The binding site on this anti-sigma factor antagonist from Chloroflexota poses a problem of mixed chemistry. Its helices present arginines beside exposed aliphatic side chains, while its loops add serines, a tyrosine and more leucines. A binder has to cover the nonpolar surface without leaving buried polar groups unpaired.

Target sequence: MAESIVNIEVEDLKRVELVKVNGRIDSSNAAEFDNVLKEVVGRKHNVVLEMSGVDYISSAGLRAMIALLRECKKHKGNVRLANPSERVVEVLALAGLDSLFDVYDSEAAAVGSF

Starting antibody Fv: VH: QVQLQESGPGLVKPSETLSLTCTVSGFSMDDYDVHWVRQAPGKGLEWLGVILDVEFPIYNTPFTSRLTISVDTSKNQFSLKLSSVTAADTAVYYCARDNHDDLGHWGQGTLVTVSS VL: EIVLTQSPDFQSVTPKEKVTITCRASQMGNSPFHWYQQKPDQSPKLLIKHTSTLASGIPSRFSGSGSGTDFTLTINSLEAEDAATYYCQQQYAVPLTFGQGTKLEIK

This is the structural model for those sequences.
């Protein structure tokens, strides 16, 4: 079994799915990340991505986040970002994605927004 | 097998719009992003932009007012339009597939000359 | 914007010599970092990906190393077909940027 430089933890809460991501979302693990998000959206359409531990995200990782948002929005849900790094926020802004994702400065605030 | 092929006119007059297509095969446009890169004769490589998830373009700063990158999924094509061209836009234009963090597959390139 | 500065700009080399090309970045955080080879009248070819991983089909005489702001491409025993221009590239930050190129010619 290949070791991943990313750790993804999912917590199935009453109203939301909480996804904690730590490490780098890069070419070695983008498919794993996408698959986790697809499973998550199959259970609930209100999702919090806790990203305080993410120091890089590839274009494939961004595509996975966009796909998650689209599926959530299709079912009147949403995706909230908790604690993204300054670098991740910069990447989102340059891609024009900053207007699509609401950002929170705590996990509790993001979960509570649902 | 992955293939990318640039096409378009080889000669464009100053002030007009340069228009190119990149026809792709061997992969799904839903799974990979395609970048545009150019190279003026005798010069280095210059990244122009990318379109994420066939929807969200990102352009290099000098080109934001002149560059449009778009997609036609029914034709397996990415398109590039660069308006108001000058001689400085003479270059070989490449499309390249992003292999999830690297530009691992390139088209052969097409030369566009801007001249009266 | 991350500026990549290669050294040397040009080198004329004898076959079987070891060649070292360096690339220095204007700031930290350059990973993913790649090297490309471009022969005359051809498109760029991915040579080294992620600092040190050989791309598919690339001979083992090529190697890459580095971190932070300083990166190196090494050709451990130059062959005639290695005459080309070599570019470093960072894919950490938008805009993606390339070094100015290093041209290797065979004596």
């Amino acid at each position: 079994m290949a070791e991943s430089i990313v750790n993804i933890e999912v917590e199935d809460l009453k109203r939301v799915e909480l996804v904690k991501v730590n490490g780098r979302i890069d070419s070695s693990n983008a498919a794993e990340f996408d698959n986790v998000l697809k499973e998550v959206v199959g259970r609930k359409h209100n999702v919090v991505l806790e990203m305080s531990g993410v120091d890089y995200i590839s274009s494939a990782g961004l595509r996975a986040m966009i796909a998650l948002l689209r599926e959530c929005k299709k079912h009147k849900g949403n995706v909230r970002l908790a604690n993204p790094s300054e670098r991740v926020v910069e990447v989102l802004a340059l891609a024009g994605l900053d207007s699509l994702f609401d950002v929170y400065d705590s996990e509790a605030a993001a979960v509570g927004s649902f | 097998q992955v293939q990318l092929q640039e096409s378009g006119p080889g000669l464009v007059k100053p002030s007009e719009t340069l228009s190119l297509t990149c026809t792709v095969s061997g992969f799904s446009m839903d799974d990979y992003d395609v970048h545009w890169v150019r190279q003026a004769p005798g010069k280095g490589l210059e990244w122009l932009g990318v379109i994420l998830d066939v929807e969200f373009p990102i352009y290099n700063t000098p080109f934001t007012s002149r560059l449009t990158i778009s997609v036609d999924t029914s034709k397996n094509q990415f398109s590039l339009k660069l308006s108001s061209v000058t001689a400085a836009d003479t270059a070989v234009y490449y499309c390249a597939r992003d292999n999830h963090d690297d530009l691992g597959h390139w088209g052969q390139g097409t030369l566009v000359t801007v001249s009266s | 914007e991350i500026v990549l500065t290669q050294s040397p700009d040009f080198q004329s080399v004898t076959p079987k010599e070891k060649v070292t090309i360096t690339c220095r970045a204007s700031q930290m955080g350059n990973s993913p970092f790649h090297w490309y080879q471009q022969k005359p009248d051809q498109s760029p070819k991915l040579l080294i990906k992620h600092t040190s991983t050989l791309a598919s089909g690339i001979p083992s005489r090529f190697s890459g190393s580095g971190s932070g702001t300083d990166f190196t491409l090494t050709i451990n025993s130059l062959e005639a077909e290695d005459a080309a221009t070599y570019y470093c590239q960072q894919q950490y930050a938008v805009p993606l940027t390339f070094g100015q190129g290093t041209k290797l010619e065979i004596k």

All structures and binding effects described here are computed predictions, not measurements. Heavy- and light-chain residues carry the prefixes H: and L:, and target residues carry none. Numbering runs sequentially along each chain and follows no antibody scheme.

In the starting model, H:Asp33, H:Asp53 and H:Glu55 form salt bridges with Arg63 or Arg70, H:Phe56 lies against Ile66, Leu97 and Leu100, and the light chain reaches Tyr56, Arg87 and Leu94. Each trial modifies, and is compared with, the working design, meaning the best variant up to that point.

## Trial 1: L:31

The short version for L:Ser31Leu: predicted worse binding. The CDR-L1 serine hydrogen bonds to Arg24 through its backbone. The variant cannot be placed reliably on the target, so no particular contact explains the decline. The starting design stays.

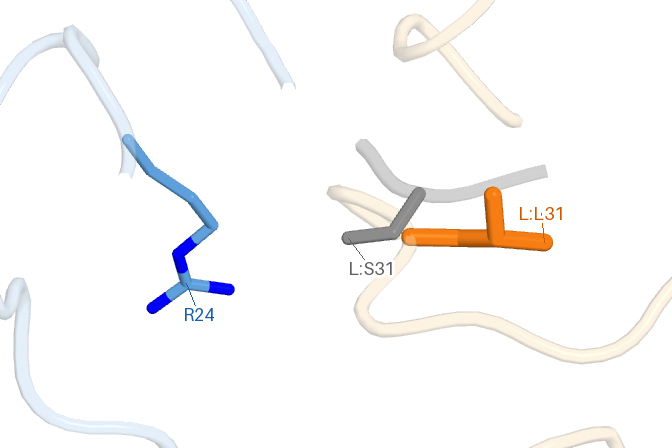
L:Ser31Leu is shown with Arg24, with the old side chain in gray, the new one in orange and the target in blue. Only one of the repeated predictions is pictured each time, with dashes for its possible hydrogen bonds; some don't hold up in repeat predictions, and the text doesn't count them.

## Trial 2: H:52

H:Leu52Ile yields a binder predicted to grip the target more firmly than the working design. In CDR-H2, leucine grazes Ser59, Leu62 and Ala95. Isoleucine trades Ala95 for light contact with Arg63 and Ile66, and neighbouring H:Asp53 now rests against Arg63. Branching nearer the backbone may suit the helix in this pose. The replacement is kept.

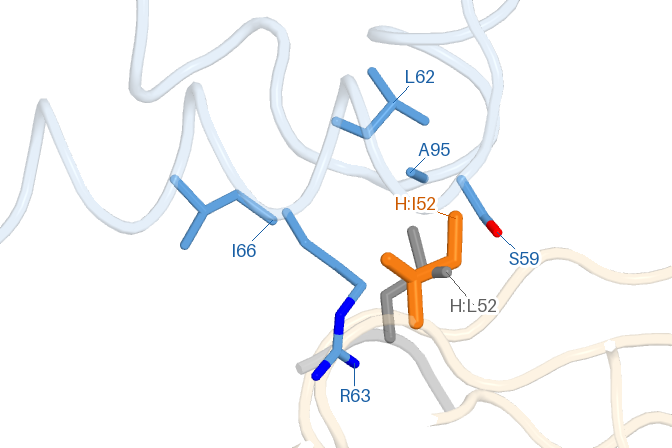
H:Leu52Ile is shown with Ser59, Leu62, Arg63, Ile66 and Ala95.

## Trial 3: H:52

The H:Ile52Val variant is expected to bind more weakly than the working design. Valine keeps the branch but is one carbon smaller, and may fall short of the surface that isoleucine only just reaches. No dependable pose is available to confirm this. Isoleucine stays.

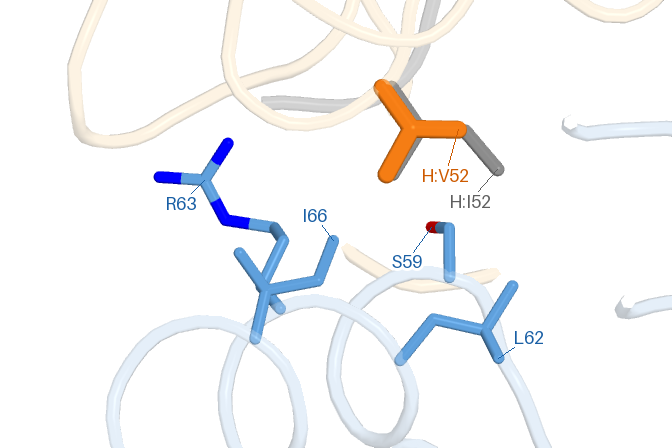
H:Ile52Val is shown with Ser59, Leu62, Arg63 and Ile66.

## Trial 4: L:31

For L:Ser31Leu, now alongside H:Ile52, the predicted result is worse binding. The backbone hydrogen bond to Arg24 disappears, and leucine finds no lasting contact. A nonpolar side chain seems to have little to gain at this polar edge, and serine is retained.

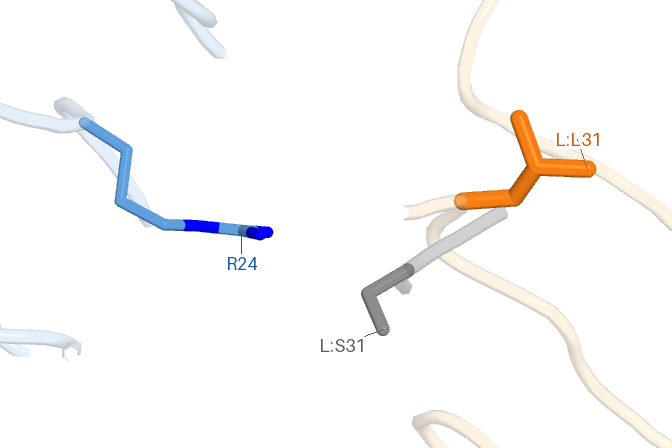
L:Ser31Leu is shown with Arg24.

## Trial 5: L:95

L:Pro95Arg gives a binder expected to hold the target more tightly. The CDR-L3 proline has no consistent contact, whereas arginine hydrogen bonds to the backbone of Leu94. The pose shifts, settling H:Ile52 against Arg63 and Ile66 and moving the packing of H:Asp53 from Arg63 to Ala67.

H:Asp33 loses its hydrogen bond to Ser59, and H:Ile58 leaves Leu94. The long donor side chain and the new seating plausibly outweigh these losses. Arginine is carried forward.

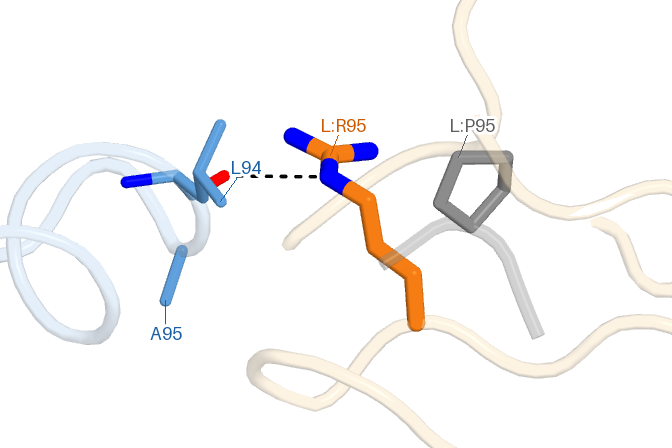
L:Pro95Arg is shown with Leu94 and Ala95, with the old binder laid onto the new pose.

## Trial 6: H:58

The H:Ile58Ala variant is predicted to show weaker binding. This CDR-H2 isoleucine now lies against Leu97, while alanine merely brushes Ala95. Elsewhere, L:Tyr92 gains a hydrogen bond to Glu90 and H:Asp101 leaves Ala60. Reduced cover of the nonpolar patch is a likely cause, and the replacement is dropped.

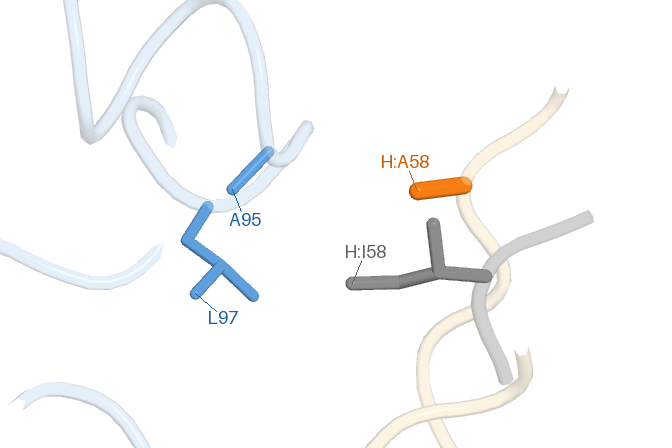
H:Ile58Ala is shown with Ala95 and Leu97.

## Trial 7: H:30, L:31 and L:32

In brief, H:Asp30Tyr/L:Ser31Arg/L:Pro32Asn is expected to bind better. In CDR-H1, tyrosine keeps the backbone hydrogen bond to Arg63 and adds packing against Arg70, which loses its salt bridge to H:Glu55. L:Arg31 exchanges serine's faint contact with Tyr56 for a salt bridge to Asp26, though it sits near the like-charged Arg24.

L:Asn32 only skims Tyr56 and Ser58, but nearby L:Asn30 gains a hydrogen bond to Tyr56. This trial cannot apportion the credit, and all three replacements are kept.

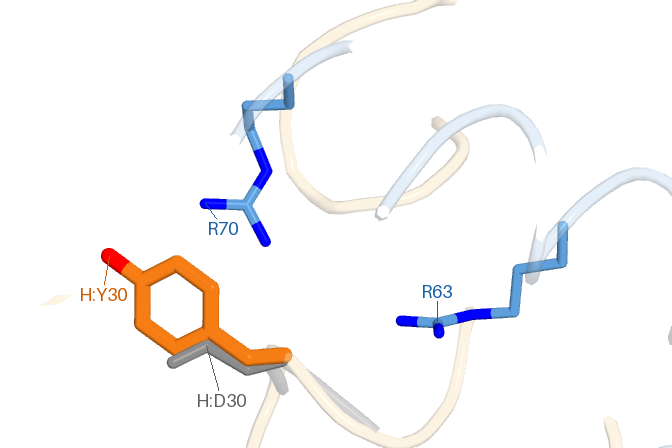
H:Asp30Tyr is shown with Arg63 and Arg70.

## Trial 8: H:52

H:Ile52Leu yields a binder predicted to grip about as firmly as the working design. Leucine gives up Arg63 and Ile66 but reaches Leu97, apparently an even trade. The advantage of isoleucine in trial 2 thus seems to depend on the surrounding interface. The working design is unchanged.

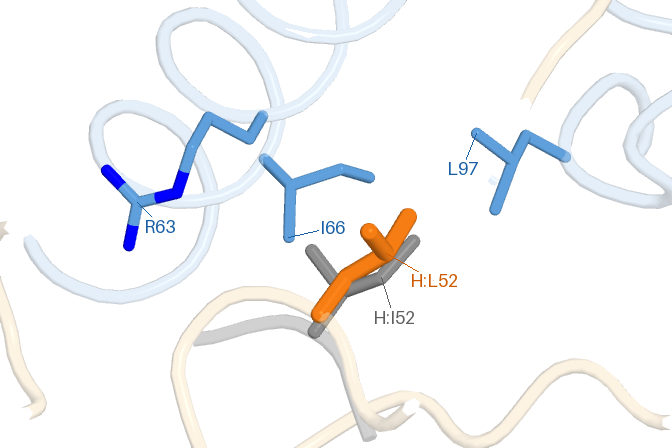
H:Ile52Leu is shown with Arg63, Ile66 and Leu97.

## Trial 9: H:52 and L:31

The H:Ile52Tyr/L:Arg31Tyr variant is expected to bind on par with the working design. H:Tyr52 preserves the packing against Arg63 and Ile66, suggesting room for a ring. L:Tyr31 loses both the attraction to Asp26 and the repulsion from Arg24, which may cancel. The two replacements could also offset each other, and neither is kept.

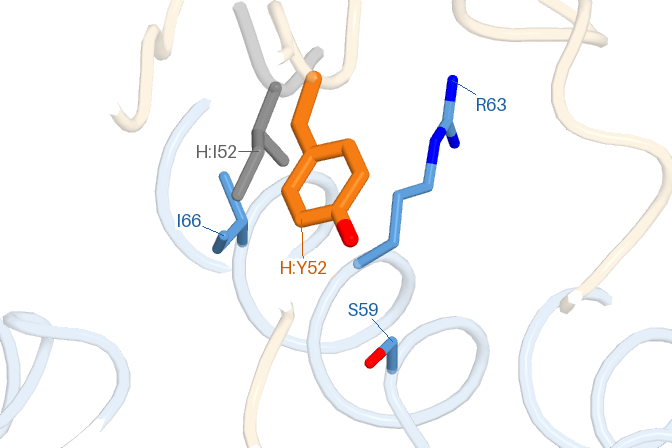
H:Ile52Tyr is shown with Ser59, Arg63 and Ile66.

## Trial 10: H:52

The short version for H:Ile52Thr: much worse predicted binding. Isoleucine's fit against Arg63 and Ile66 gives way to a complex that cannot be modelled with confidence. Threonine is about the size of valine and adds a hydroxyl, so the two results suggest a need for nonpolar bulk, which leucine and tyrosine also supply. Isoleucine stays.

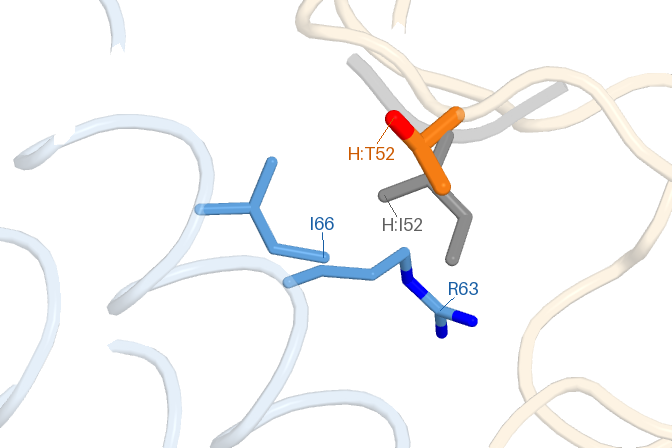
H:Ile52Thr is shown with Arg63 and Ile66.

## Trial 11: H:30

H:Tyr30Asp gives a binder expected to hold the target about equally well. The backbone hydrogen bond to Arg63 persists. Arg70 loses the ring but regains its salt bridge with H:Glu55 and bonds to the backbone of H:Asp53, so it seems to accept either packing or polar partners. Tyrosine is retained.

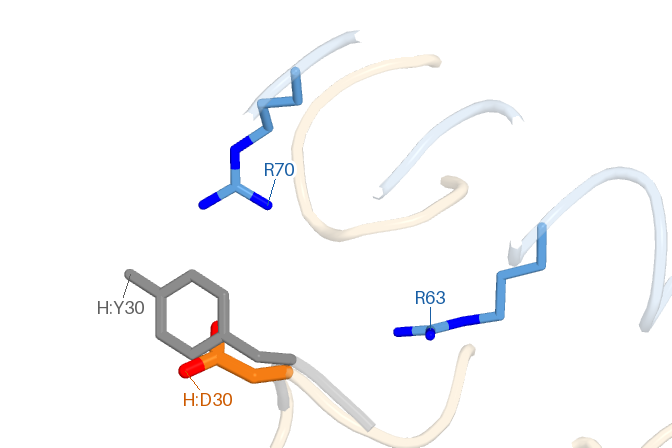
H:Tyr30Asp is shown with Arg63 and Arg70.

## Trial 12: H:30, H:58 and L:32

The H:Tyr30Asp/H:Ile58Ala/L:Asn32Pro variant is predicted to bind more weakly. In a shifted pose, proline rests against Tyr56 and alanine hardly reaches Leu94. Packing is lost from H:30 to Arg70, from H:Ile52 to Ile66, and from H:Asp53 to Ala67 and Arg70. Because H:Tyr30Asp alone is neutral, the other two replacements are the likelier causes. None is kept.

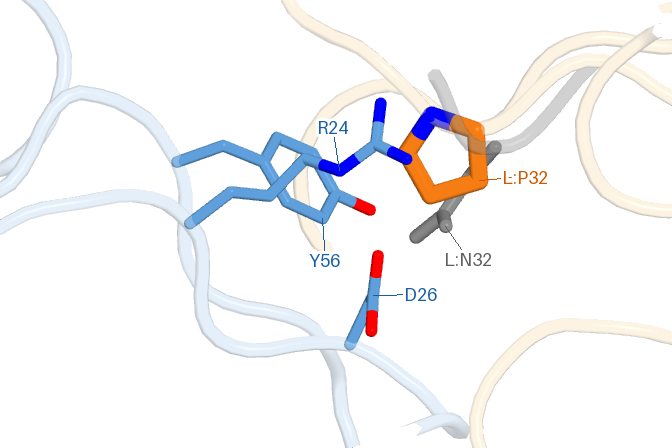
L:Asn32Pro is shown with Arg24, Asp26 and Tyr56, with the old binder laid onto the new pose.

## Trial 13: H:30, H:31 and L:92

For H:Tyr30His/H:Asp31Leu/L:Tyr92Leu, the computed result is far worse binding. Histidine lacks tyrosine's packing against Arg70, and H:Leu31 forfeits a salt bridge to Lys38, although its backbone bonds to Arg63. In CDR-L3, L:Leu92 lets go of Leu94 and only grazes Ser59 and Arg87. Any of these losses may contribute, and the set is discarded.

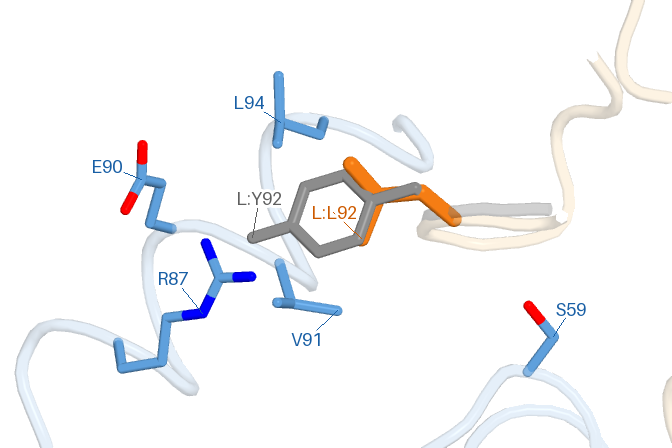
L:Tyr92Leu is shown with Ser59, Arg87, Glu90, Val91 and Leu94.

## Trial 14: H:33, L:92 and L:93

H:Asp33Glu/L:Tyr92Trp/L:Ala93Leu yields a binder predicted to grip far less firmly. Glutamate keeps the Arg63 salt bridge and adds a hydrogen bond to Ser59, but both light-chain positions leave Leu94 for Tyr56 and Arg87. As the pose shifts, H:Tyr30 loses Arg63 and Arg70, and H:Ile52 loses Ile66. Three larger side chains together may unseat the binder, and none is adopted.

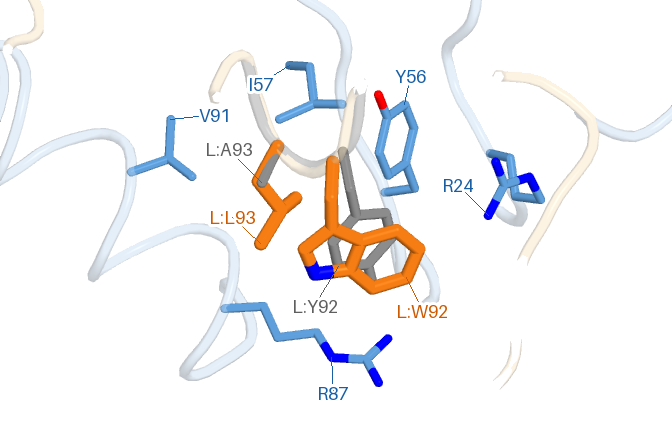
L:Tyr92Trp/L:Ala93Leu is shown with Tyr56, Arg87 and Val91, with the old binder laid onto the new pose.

## Trial 15: L:92

The L:Tyr92Trp variant is expected to show weaker binding. Tryptophan exchanges packing against Leu94 for a backbone hydrogen bond to Tyr56, and adjacent L:Ala93 loses Leu94 and Ala95. The larger ring seems to disturb the loop's fit on this helix, which may explain part of the decline in trial 14. Tyrosine stays.

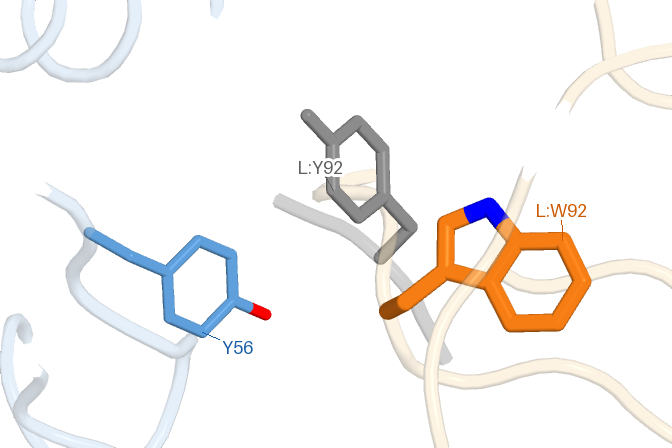
L:Tyr92Trp is shown with Tyr56.

## Trial 16: H:30 and L:32

In brief, H:Tyr30Asp/L:Asn32Pro is predicted to bind worse. Aspartate again gives up packing against Arg70, but its neutral result in trial 11 points to proline as the cause. Neither residue at L:32 makes much contact, yet L:Asn30 loses its hydrogen bond and packing with Tyr56. Proline may therefore act indirectly, through the shape of CDR-L1. The pair is dropped.

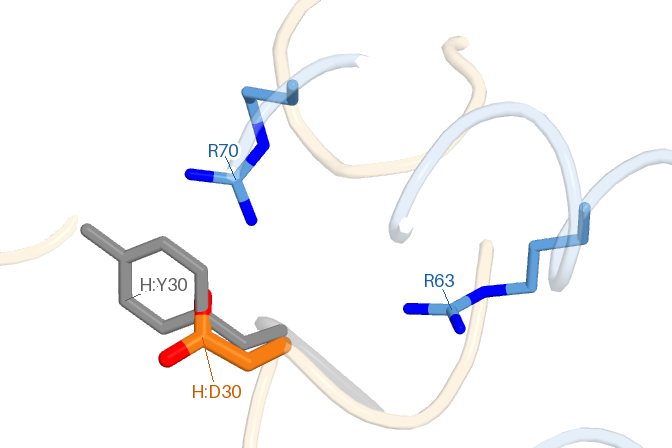
H:Tyr30Asp is shown with Arg63 and Arg70.

## Trial 17: H:55 and L:31

H:Glu55Tyr/L:Arg31Glu gives a binder expected to grip more firmly than the working design. H:Tyr55 keeps glutamate's packing against Arg70 and extends it to Ile66. L:Glu31 leaves Arg24 and Asp26, lies against Ser58, and hydrogen bonds to Tyr56 and to both the side chain and backbone of Ser59.

L:Val94 also closes onto Ser59 and Leu62, while H:Asp101 loses Ser58 and Ala60. A ring over nonpolar surface and a carboxylate among hydrogen-bond donors are both plausible gains, though neither is tested alone. Both are kept.

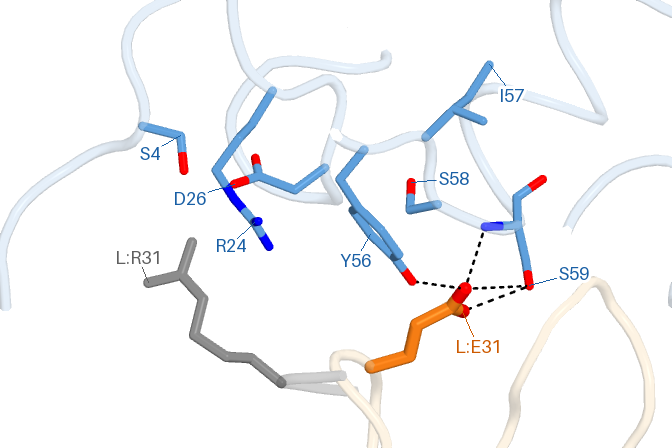
L:Arg31Glu is shown with Arg24, Asp26, Tyr56, Ser58 and Ser59.

## What the target favors

The best design overall comes from trial 17 and is predicted to bind far better than the start. It carries H:Asp30Tyr/H:Leu52Ile/H:Glu55Tyr and L:Ser31Glu/L:Pro32Asn/L:Pro95Arg, and its interface is modelled with confidence.

Final sequence: VH: QVQLQESGPGLVKPSETLSLTCTVSGFSMYDYDVHWVRQAPGKGLEWLGVIIDVYFPIYNTPFTSRLTISVDTSKNQFSLKLSSVTAADTAVYYCARDNHDDLGHWGQGTLVTVSS VL: EIVLTQSPDFQSVTPKEKVTITCRASQMGNENFHWYQQKPDQSPKLLIKHTSTLASGIPSRFSGSGSGTDFTLTINSLEAEDAATYYCQQQYAVRLTFGQGTKLEIK

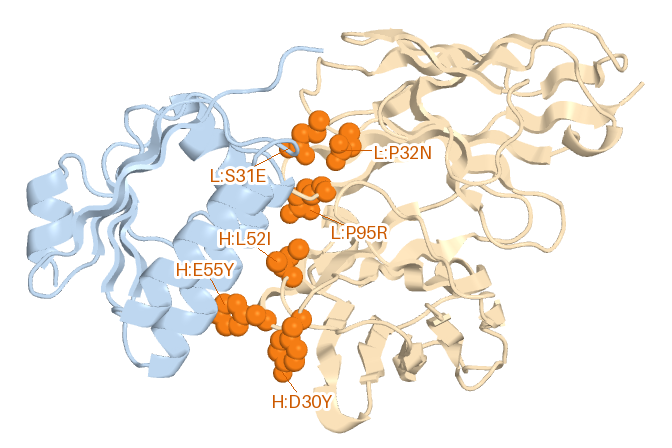
The final complex is shown with the target in pale blue, the binder in pale orange and the side chains that differ from the start as orange spheres.

Along the helix bearing Arg63, Ile66 and Arg70, the predictions favor acids combined with nonpolar bulk. H:Asp33 and H:Asp53 pair with the arginines, while H:Ile52, H:Tyr55 and H:Phe56 cover the surface from that helix to Leu97 and Leu100. Position H:30 bonds through its backbone and accepts either tyrosine or aspartate.

On the light chain, the favored arrangement places L:Tyr92 and the small L:Ala93 against Leu94, L:Val94 against Ser59 and Leu62, and a long donor, L:Arg95, at the Leu94 backbone. A carboxylate at L:31 and asparagine at L:32 appear to suit the polar stretch from Tyr56 to Ser59, although that evidence comes from combined replacements.

The predictions disfavor valine or threonine at H:52, alanine at H:58, leucine at L:31, tryptophan at L:92 and probably proline at L:32. Overall, they favor side chains that add contacts while keeping both CDR-H2 and CDR-L3 seated on the target's helices.